# Reading a minibinder's interface with Peptidase M15

A tryptophan ends the sequence of our target, bacterial Peptidase M15, and offers its broad ring to an approaching binder. We begin with a three-helix minibinder of 63 residues. All structures and binding outcomes here come from computational prediction, not measurement.

Target sequence: MGDLSKDFSRNEFSCKCGCGLDDVNPALITVLQDLRDWFRQPVTINSGCRCYDHNEAVQKKANPNYIANSSKSQHMLCAAADIVVKGISAGEVSRHLDIQYPNQCGIGSYNSFTHIDVRQRKARW

Starting binder: MEETLRQMADSMDNPDAREAMRRMLARYENDPDSGMSYEDVLDQLVDFLDVMDRLERRARESD

Modelled complex:
């Protein structure tokens, strides 16, 4: 039993810079726990919360023309997670999420992981 | 702005990363139902690169 839900704990989502940001949006936990219950497989959180300073650093590293304060990343709101579901392809995970949340959430599918965020508008990539 | 995304894609050494960026950009440009803004594309590209960097570090640590 985790401290956020049956299968999820706050420390799985803490900012990778080490600042301690872990103020996870409860709607994200609801989505992830429903996903866990559906697939009945462990879910690994590769990235959760990302504080302002850490997000600015990653943005500038990837884009030398980055304009400070221009990012709207859902990770800064603690509303996003980059996940892997054991034994389930990233495409199957994203397809399930798209079916469940057809008019909301940001959902991205890559070869090795899935991005999910709980934004109130649809975004797909 | 799209020139920035193409420049970032062209500078990548990892062919899987390049393909993911090209698919993301193509969807942004060609799928009006995707719901993506340019800022969304930038944020998701950076998110993808950050995750891939961590996965590569974990793979090297297993050597």
């Amino acid at each position: 039993m985790g401290d956020l839900s049956k299968d999820f704990s706050r420390n799985e989502f803490s900012c990778k810079c080490g600042c301690g940001l872990d103020d996870v949006n409860p709607a994200l936990i609801t989505v992830l726990q429903d996903l866990r219950d559906w697939f009945r497989q462990p879910v690994t959180i590769n990235s959760g919360c990302r504080c302002y300073d850490h997000n600015e650093a990653v943005q500038k590293k990837a884009n030398p023309n980055y304009i400070a304060n221009s990012s709207k990343s859902q990770h800064m709101l603690c509303a996003a997670a980059d996940i892997v579901v054991k034994g389930i392809s990233a495409g199957e995970v994203s397809r399930h999420l798209d079916i469940q949340y057809p008019n909301q959430c940001g959902i991205g599918s890559y070869n090795s992981f899935t991005h999910i965020d709980v934004r109130q508008r649809k975004a797909r990539w | 702005m799209e020139e920035t995304l193409r420049q970032m894609a062209d500078s990548m050494d990892n062919p899987d990363a390049r393909e993911a960026m090209r698919r993301m950009l193509a969807r942004y440009e060609n799928d009006p139902d995707s719901g993506m803004s340019y800022e969304d594309v930038l944020d998701q590209l950076v998110d993808f690169l950050d995750v891939m960097d961590r996965l590569e570090r974990r793979a090297r640590e297993s050597d």

That tryptophan is target W125. The binder's second helix and the following loop rest against it, while the third helix runs past the target's S71, H75 and F113. Each mutant is made from the best design so far and compared with it. Substitutions are always in the binder.

## The histidines and the aromatic patch

What happens with D to E at position 47, midway along helix 3?

Prediction: The mutant ranks worse. Binder D47 forms a salt bridge with target R50 and hydrogen bonds with target H75 and H115. Glutamate keeps the charge, yet the mutant cannot be placed reliably, suggesting that this polar cluster has little room for an extra methylene.

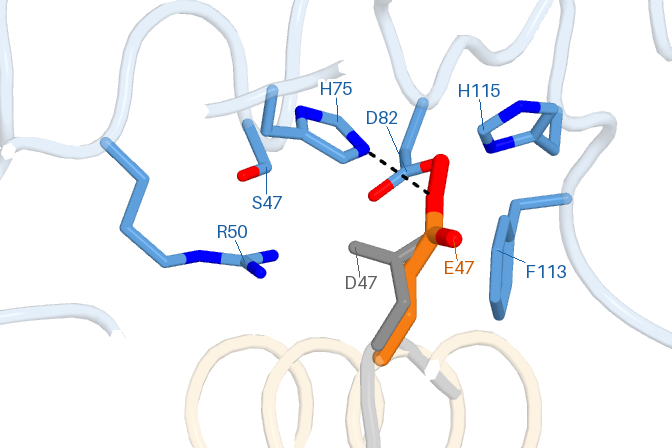
D to E at position 47, with the old side chain gray, the new one orange, and target residues including R50, H75 and H115 blue. The close-ups each come from a single predicted structure, whose polar contacts are dashed; the description keeps to bonds found in a majority of the models.

How about A to V at position 20 in helix 2, with F to M at position 48 in helix 3?

Prediction: The pair is expected to hurt. Binder A20 only grazes target Y110, whereas binder F48 lies against target Y110 and F113. The mutant has no dependable pose. Lost aromatic packing is a plausible cause, but the branched valine could also contribute.

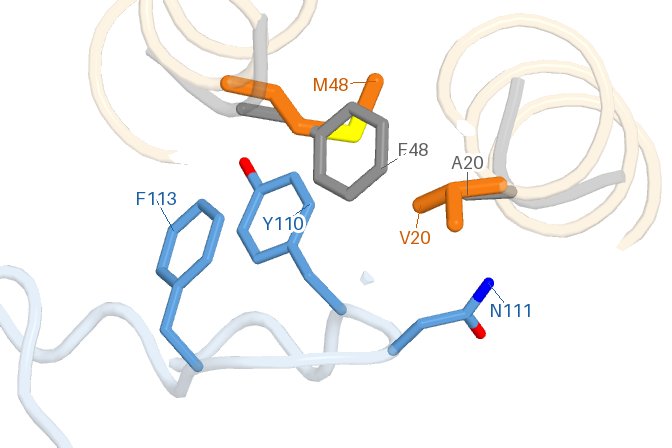
F to M at position 48 and A to V at position 20, beside target Y110, N111 and F113.

And A to D at position 20, alone?

Prediction: The modelled interface improves, and we keep the substitution. Aspartate settles against target Y110 and N111, hydrogen bonding to the latter's backbone and side chain. These bonds, unavailable to alanine's methyl group, apparently outweigh the contacts that binder M36 and Q44 give up.

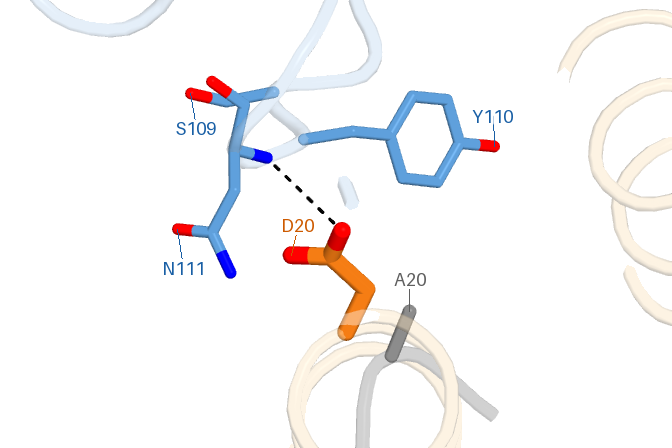
A to D at position 20, beside target S109, Y110 and N111.

What would you expect from D to P at position 20, with D to S at position 53 in helix 3?

Prediction: This mutant ranks far worse, and its placement is uncertain. The substitutions remove the carboxylates that bond to target N111 and pair with target K61. Proline may also distort helix 2, although we cannot separate these effects.

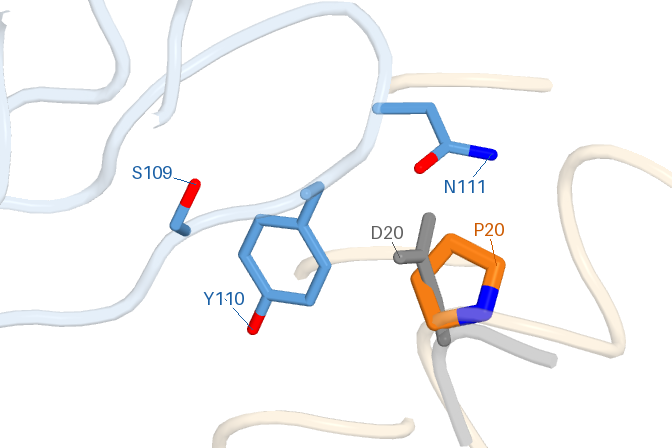
D to P at position 20, beside target S109, Y110 and N111.

## The target's serine loop and tail

What if helix 3 takes D to E at both positions 43 and 53?

Prediction: The pair is expected to help, and both are carried forward. Binder E43 retains hydrogen bonds to target Q59 and S71 but loses those to the backbone of target K72 and S73. Binder E53 still pairs with target K61. The benefit may arise elsewhere, as binder M36 gains packing against target A123 and R124, and binder D50 forms a salt bridge with target R50.

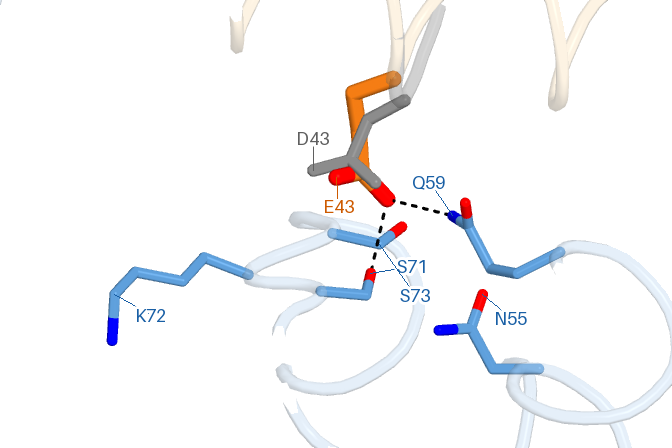
D to E at position 43, beside target Q59, S71, K72 and S73.

How does M to L at position 36, in the loop before helix 3, fare with E to D at position 43?

Prediction: The modelled interface deteriorates. Methionine spans target A123, R124 and W125, while the shorter, branched leucine reaches only W125. Aspartate recovers the bonds to the target backbone, but binder R27 parts from target W125 and binder G35 from target R121.

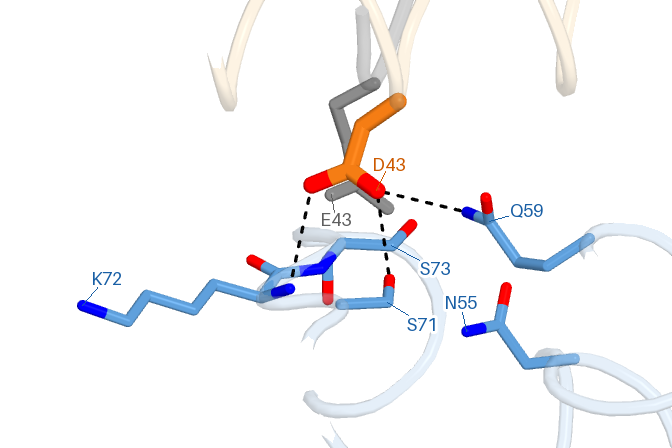
E to D at position 43, beside target Q59, S71, K72 and S73.

What about R to N at position 23 in helix 2, with M to Q at position 36?

Prediction: Together they are expected to be severely damaging. Position 23 loses its hydrogen bond to target N111, and glutamine merely brushes target R124 and W125. The backbone bond between binder S34 and target R124 also disappears. A polar amide may be a poor replacement for methionine against this tail.

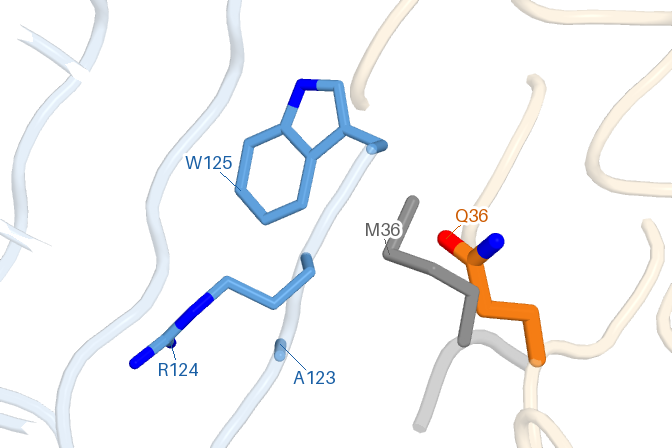
M to Q at position 36, beside target A123, R124 and W125.

What does E to M at position 43 do by itself?

Prediction: The mutant ranks worse. Methionine rests against target Q59, K72 and S73 but gives up glutamate's hydrogen bonds to target Q59 and S71. We can infer that packing alone does not satisfy this polar surface.

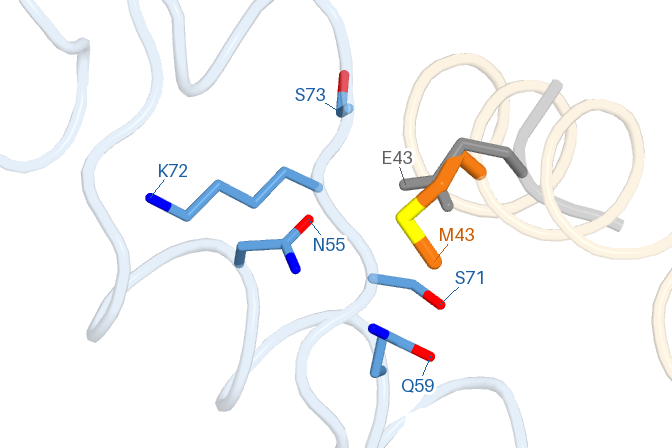
E to M at position 43, beside target Q59, S71, K72 and S73.

Staying on helix 3, what follows from Q to L at position 44 and V to M at position 51?

Prediction: The combination is expected to be deleterious. Leucine meets target W125 as glutamine does, and methionine adds target N46 to valine's partners, target D82 and F113. However, binder M36 loses target A123 and binder D50 loses its salt bridge, perhaps reflecting a shifted fit.

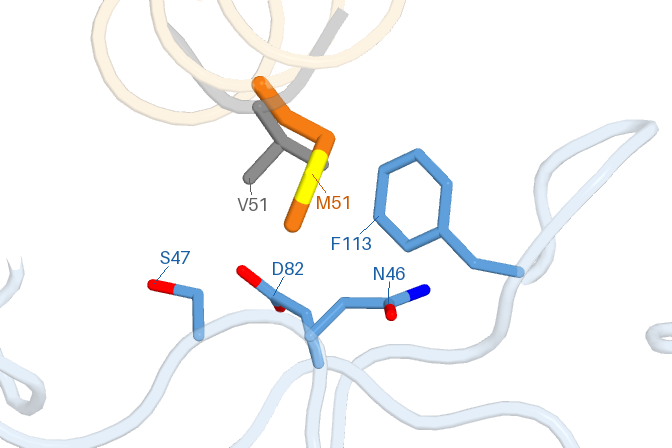
V to M at position 51, beside target N46, D82 and F113.

Where would you rank E to W at position 43 with Q to N at position 44?

Prediction: It ranks worse than the best design so far. Tryptophan covers target Q59 and S71 through S73 without glutamate's hydrogen bonds, echoing methionine at this position. Asparagine still touches target W125, but binder M36 slips from target A123 and R124.

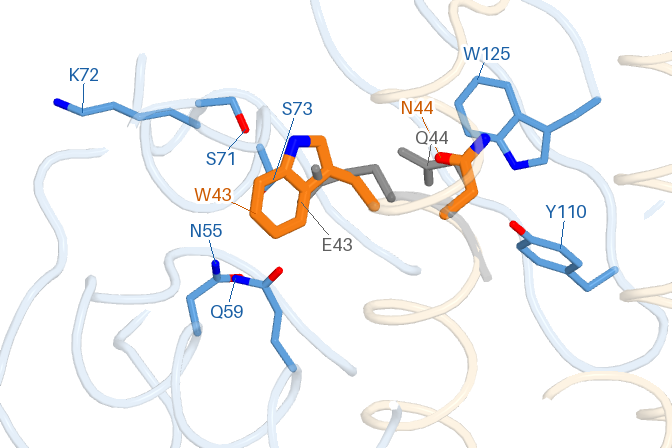
E to W at position 43 and Q to N at position 44, with target Q59, S71, S73 and W125.

## Around target A62 and Q59

What comes of S to R at position 11 in helix 1, plus L to M at position 49 in helix 3?

Prediction: The pair is expected to be advantageous, and both stay. Serine has no lasting target contact, while arginine just reaches target A62 and P64. Methionine sits against target A62, which leucine only skims. Longer reach may explain the gain, despite the loss of binder D50's salt bridge.

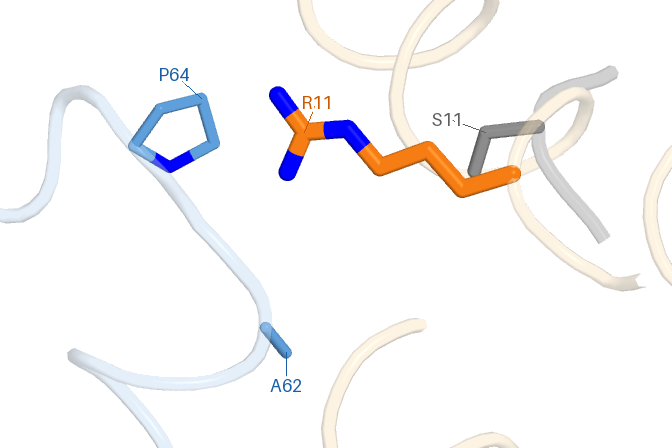
S to R at position 11, beside target A62 and P64.

What happens when E to D at position 43 is made alone?

Prediction: The modelled interface deteriorates. In this background, both acids bond to target Q59 and S71 and to the backbone of target K72 and S73, so local contacts do not explain the result. The shorter side chain may alter the binder's seating, since binder D33 loses its backbone bond to target K122 and binder M36 leaves target A123 and R124.

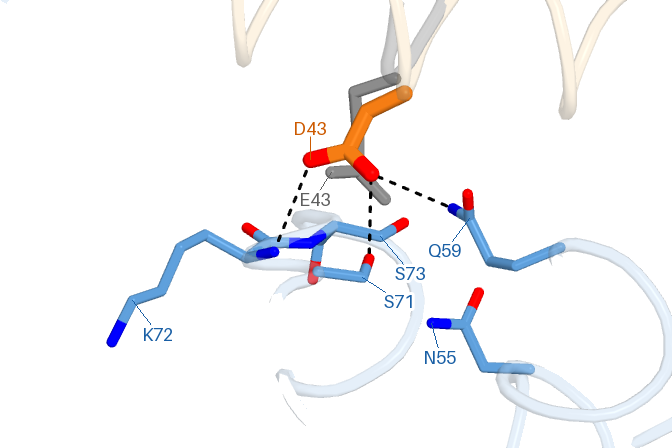
E to D at position 43, beside target Q59, S71, K72 and S73.

## The edges at target N111 and K16

How would helix 2 take D to N at position 16 and D to M at position 20?

Prediction: The mutant ranks far worse, with no trustworthy pose. Binder D16 hardly meets target N111, whereas binder D20 bonds to its backbone and contacts target Y110. Losing D20 therefore seems the likelier cause, though neither substitution is isolated.

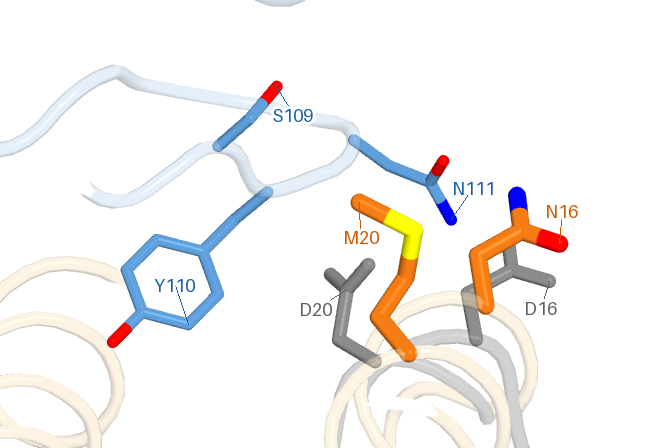
D to M at position 20 and D to N at position 16, laid onto the earlier design's pose beside target S109, Y110 and N111.

And D to E at position 16, with R to I at position 54 in helix 3?

Prediction: These are expected to be beneficial, and we adopt both. Glutamate turns a glancing contact with target N111 into packing. Isoleucine stays against target K16 while giving up arginine's hydrogen bonds to target N46 and S47. Binder Q7 now engages target P64 and N65, and binder L55 meets target N46, so the gain may be widely distributed.

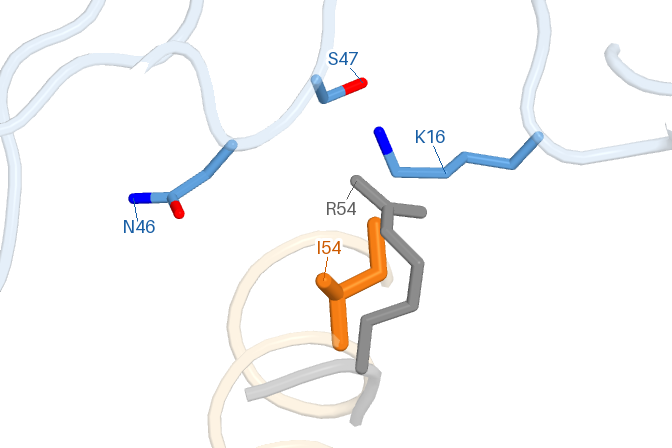
R to I at position 54, beside target K16, N46 and S47.

## The binder's loop and third helix

In this background, what do M to L at position 36 and E to D at position 43 do?

Prediction: They are again expected to hurt. Leucine holds target R124 and W125 but misses A123, and binder D33 loses its bond to target K122. Aspartate adds a bond to the backbone of target S73, a reminder that a local gain need not improve the whole interface.

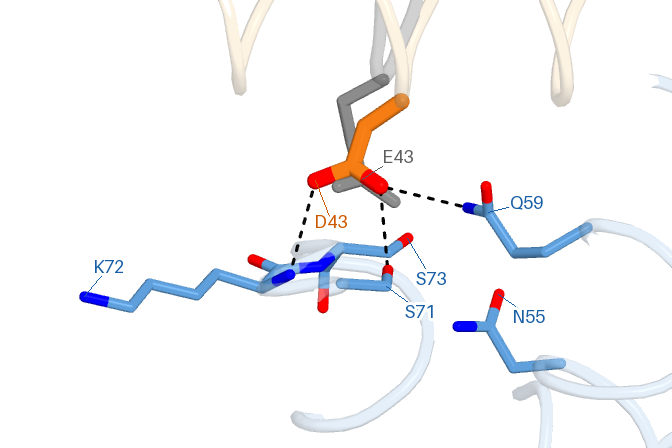
E to D at position 43, beside target Q59, S71, K72 and S73.

What if E to D at position 43 comes with F to I at position 48?

Prediction: The modelled interface deteriorates sharply. Aspartate keeps the bonds to target Q59 and S71, but isoleucine touches only target Y110, losing F113. Binder T4 and Q7 also lose their bonds to target N65. Because aspartate alone costs less in an earlier background, the missing ring probably adds to the damage.

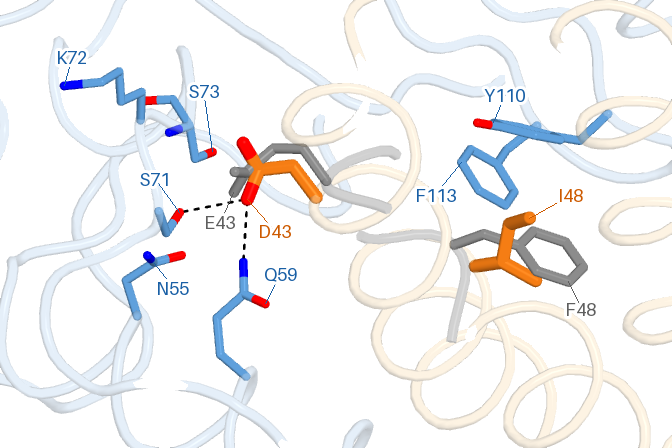
E to D at position 43 and F to I at position 48, with target Q59, S71, Y110 and F113.

What do you make of R to H at position 23, with S to D at position 34 in the loop?

Prediction: The pair is expected to be strongly deleterious. Histidine loses arginine's faint contact with target N111, and position 34 loses its backbone pairing with target R124. Binder D33, G35 and M36 also shed contacts with the target's tail. An acid near arginine looks attractive, but loop shape may matter more than charge.

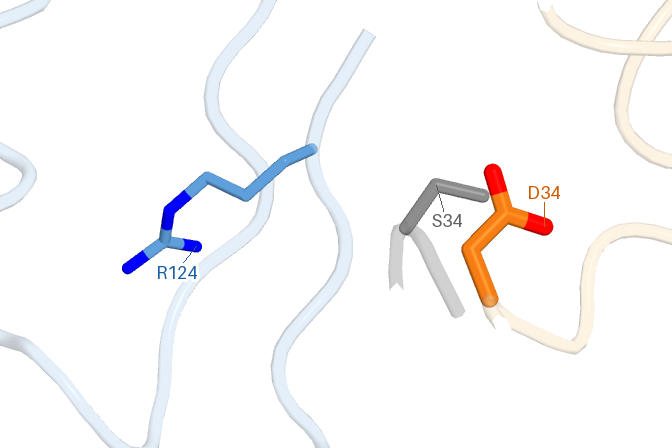
S to D at position 34, beside target R124.

## The whole interface

The best design overall is the mutant that introduces E16 and I54, and it also carries R11, D20, E43, M49 and E53. It ranks far better than the start, with a confidently predicted interface.

Final binder: MEETLRQMADRMDNPEAREDMRRMLARYENDPDSGMSYEDVLEQLVDFMDVMEILERRARESD

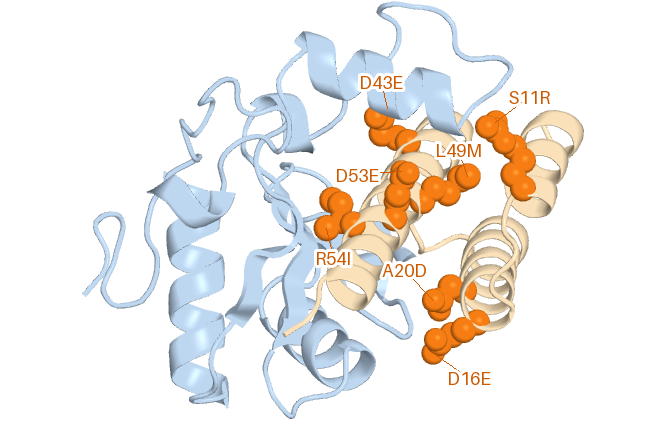
The final complex, with the target pale blue, the binder pale orange, and side chains that differ from the start as orange spheres.

So what does this target want? The predictions favor acids of particular lengths: aspartate at binder position 20 for target N111, glutamate at 43 for target Q59 and S71, and aspartate at 47 for target R50, H75 and H115. Each preference has support from a single substitution. Binder D40, D50 and E53 supply further modelled salt bridges.

For packing, the predictions favor phenylalanine at 48 across target Y110 and F113, and methionine at 36 along the target's tail, in a loop whose backbone can bond to target R121, K122 and R124. Longer side chains at 11, 16 and 49 and isoleucine at 54 appear to suit the edges. All of these readings rest on paired substitutions.

The predictions argue against lengthening the acid at 47, and against shortening the one at 43 or making it hydrophobic. More tentatively, they warn against nonpolar replacements at 20, removing the ring at 48, and disturbing the binder's loop from 33 to 36.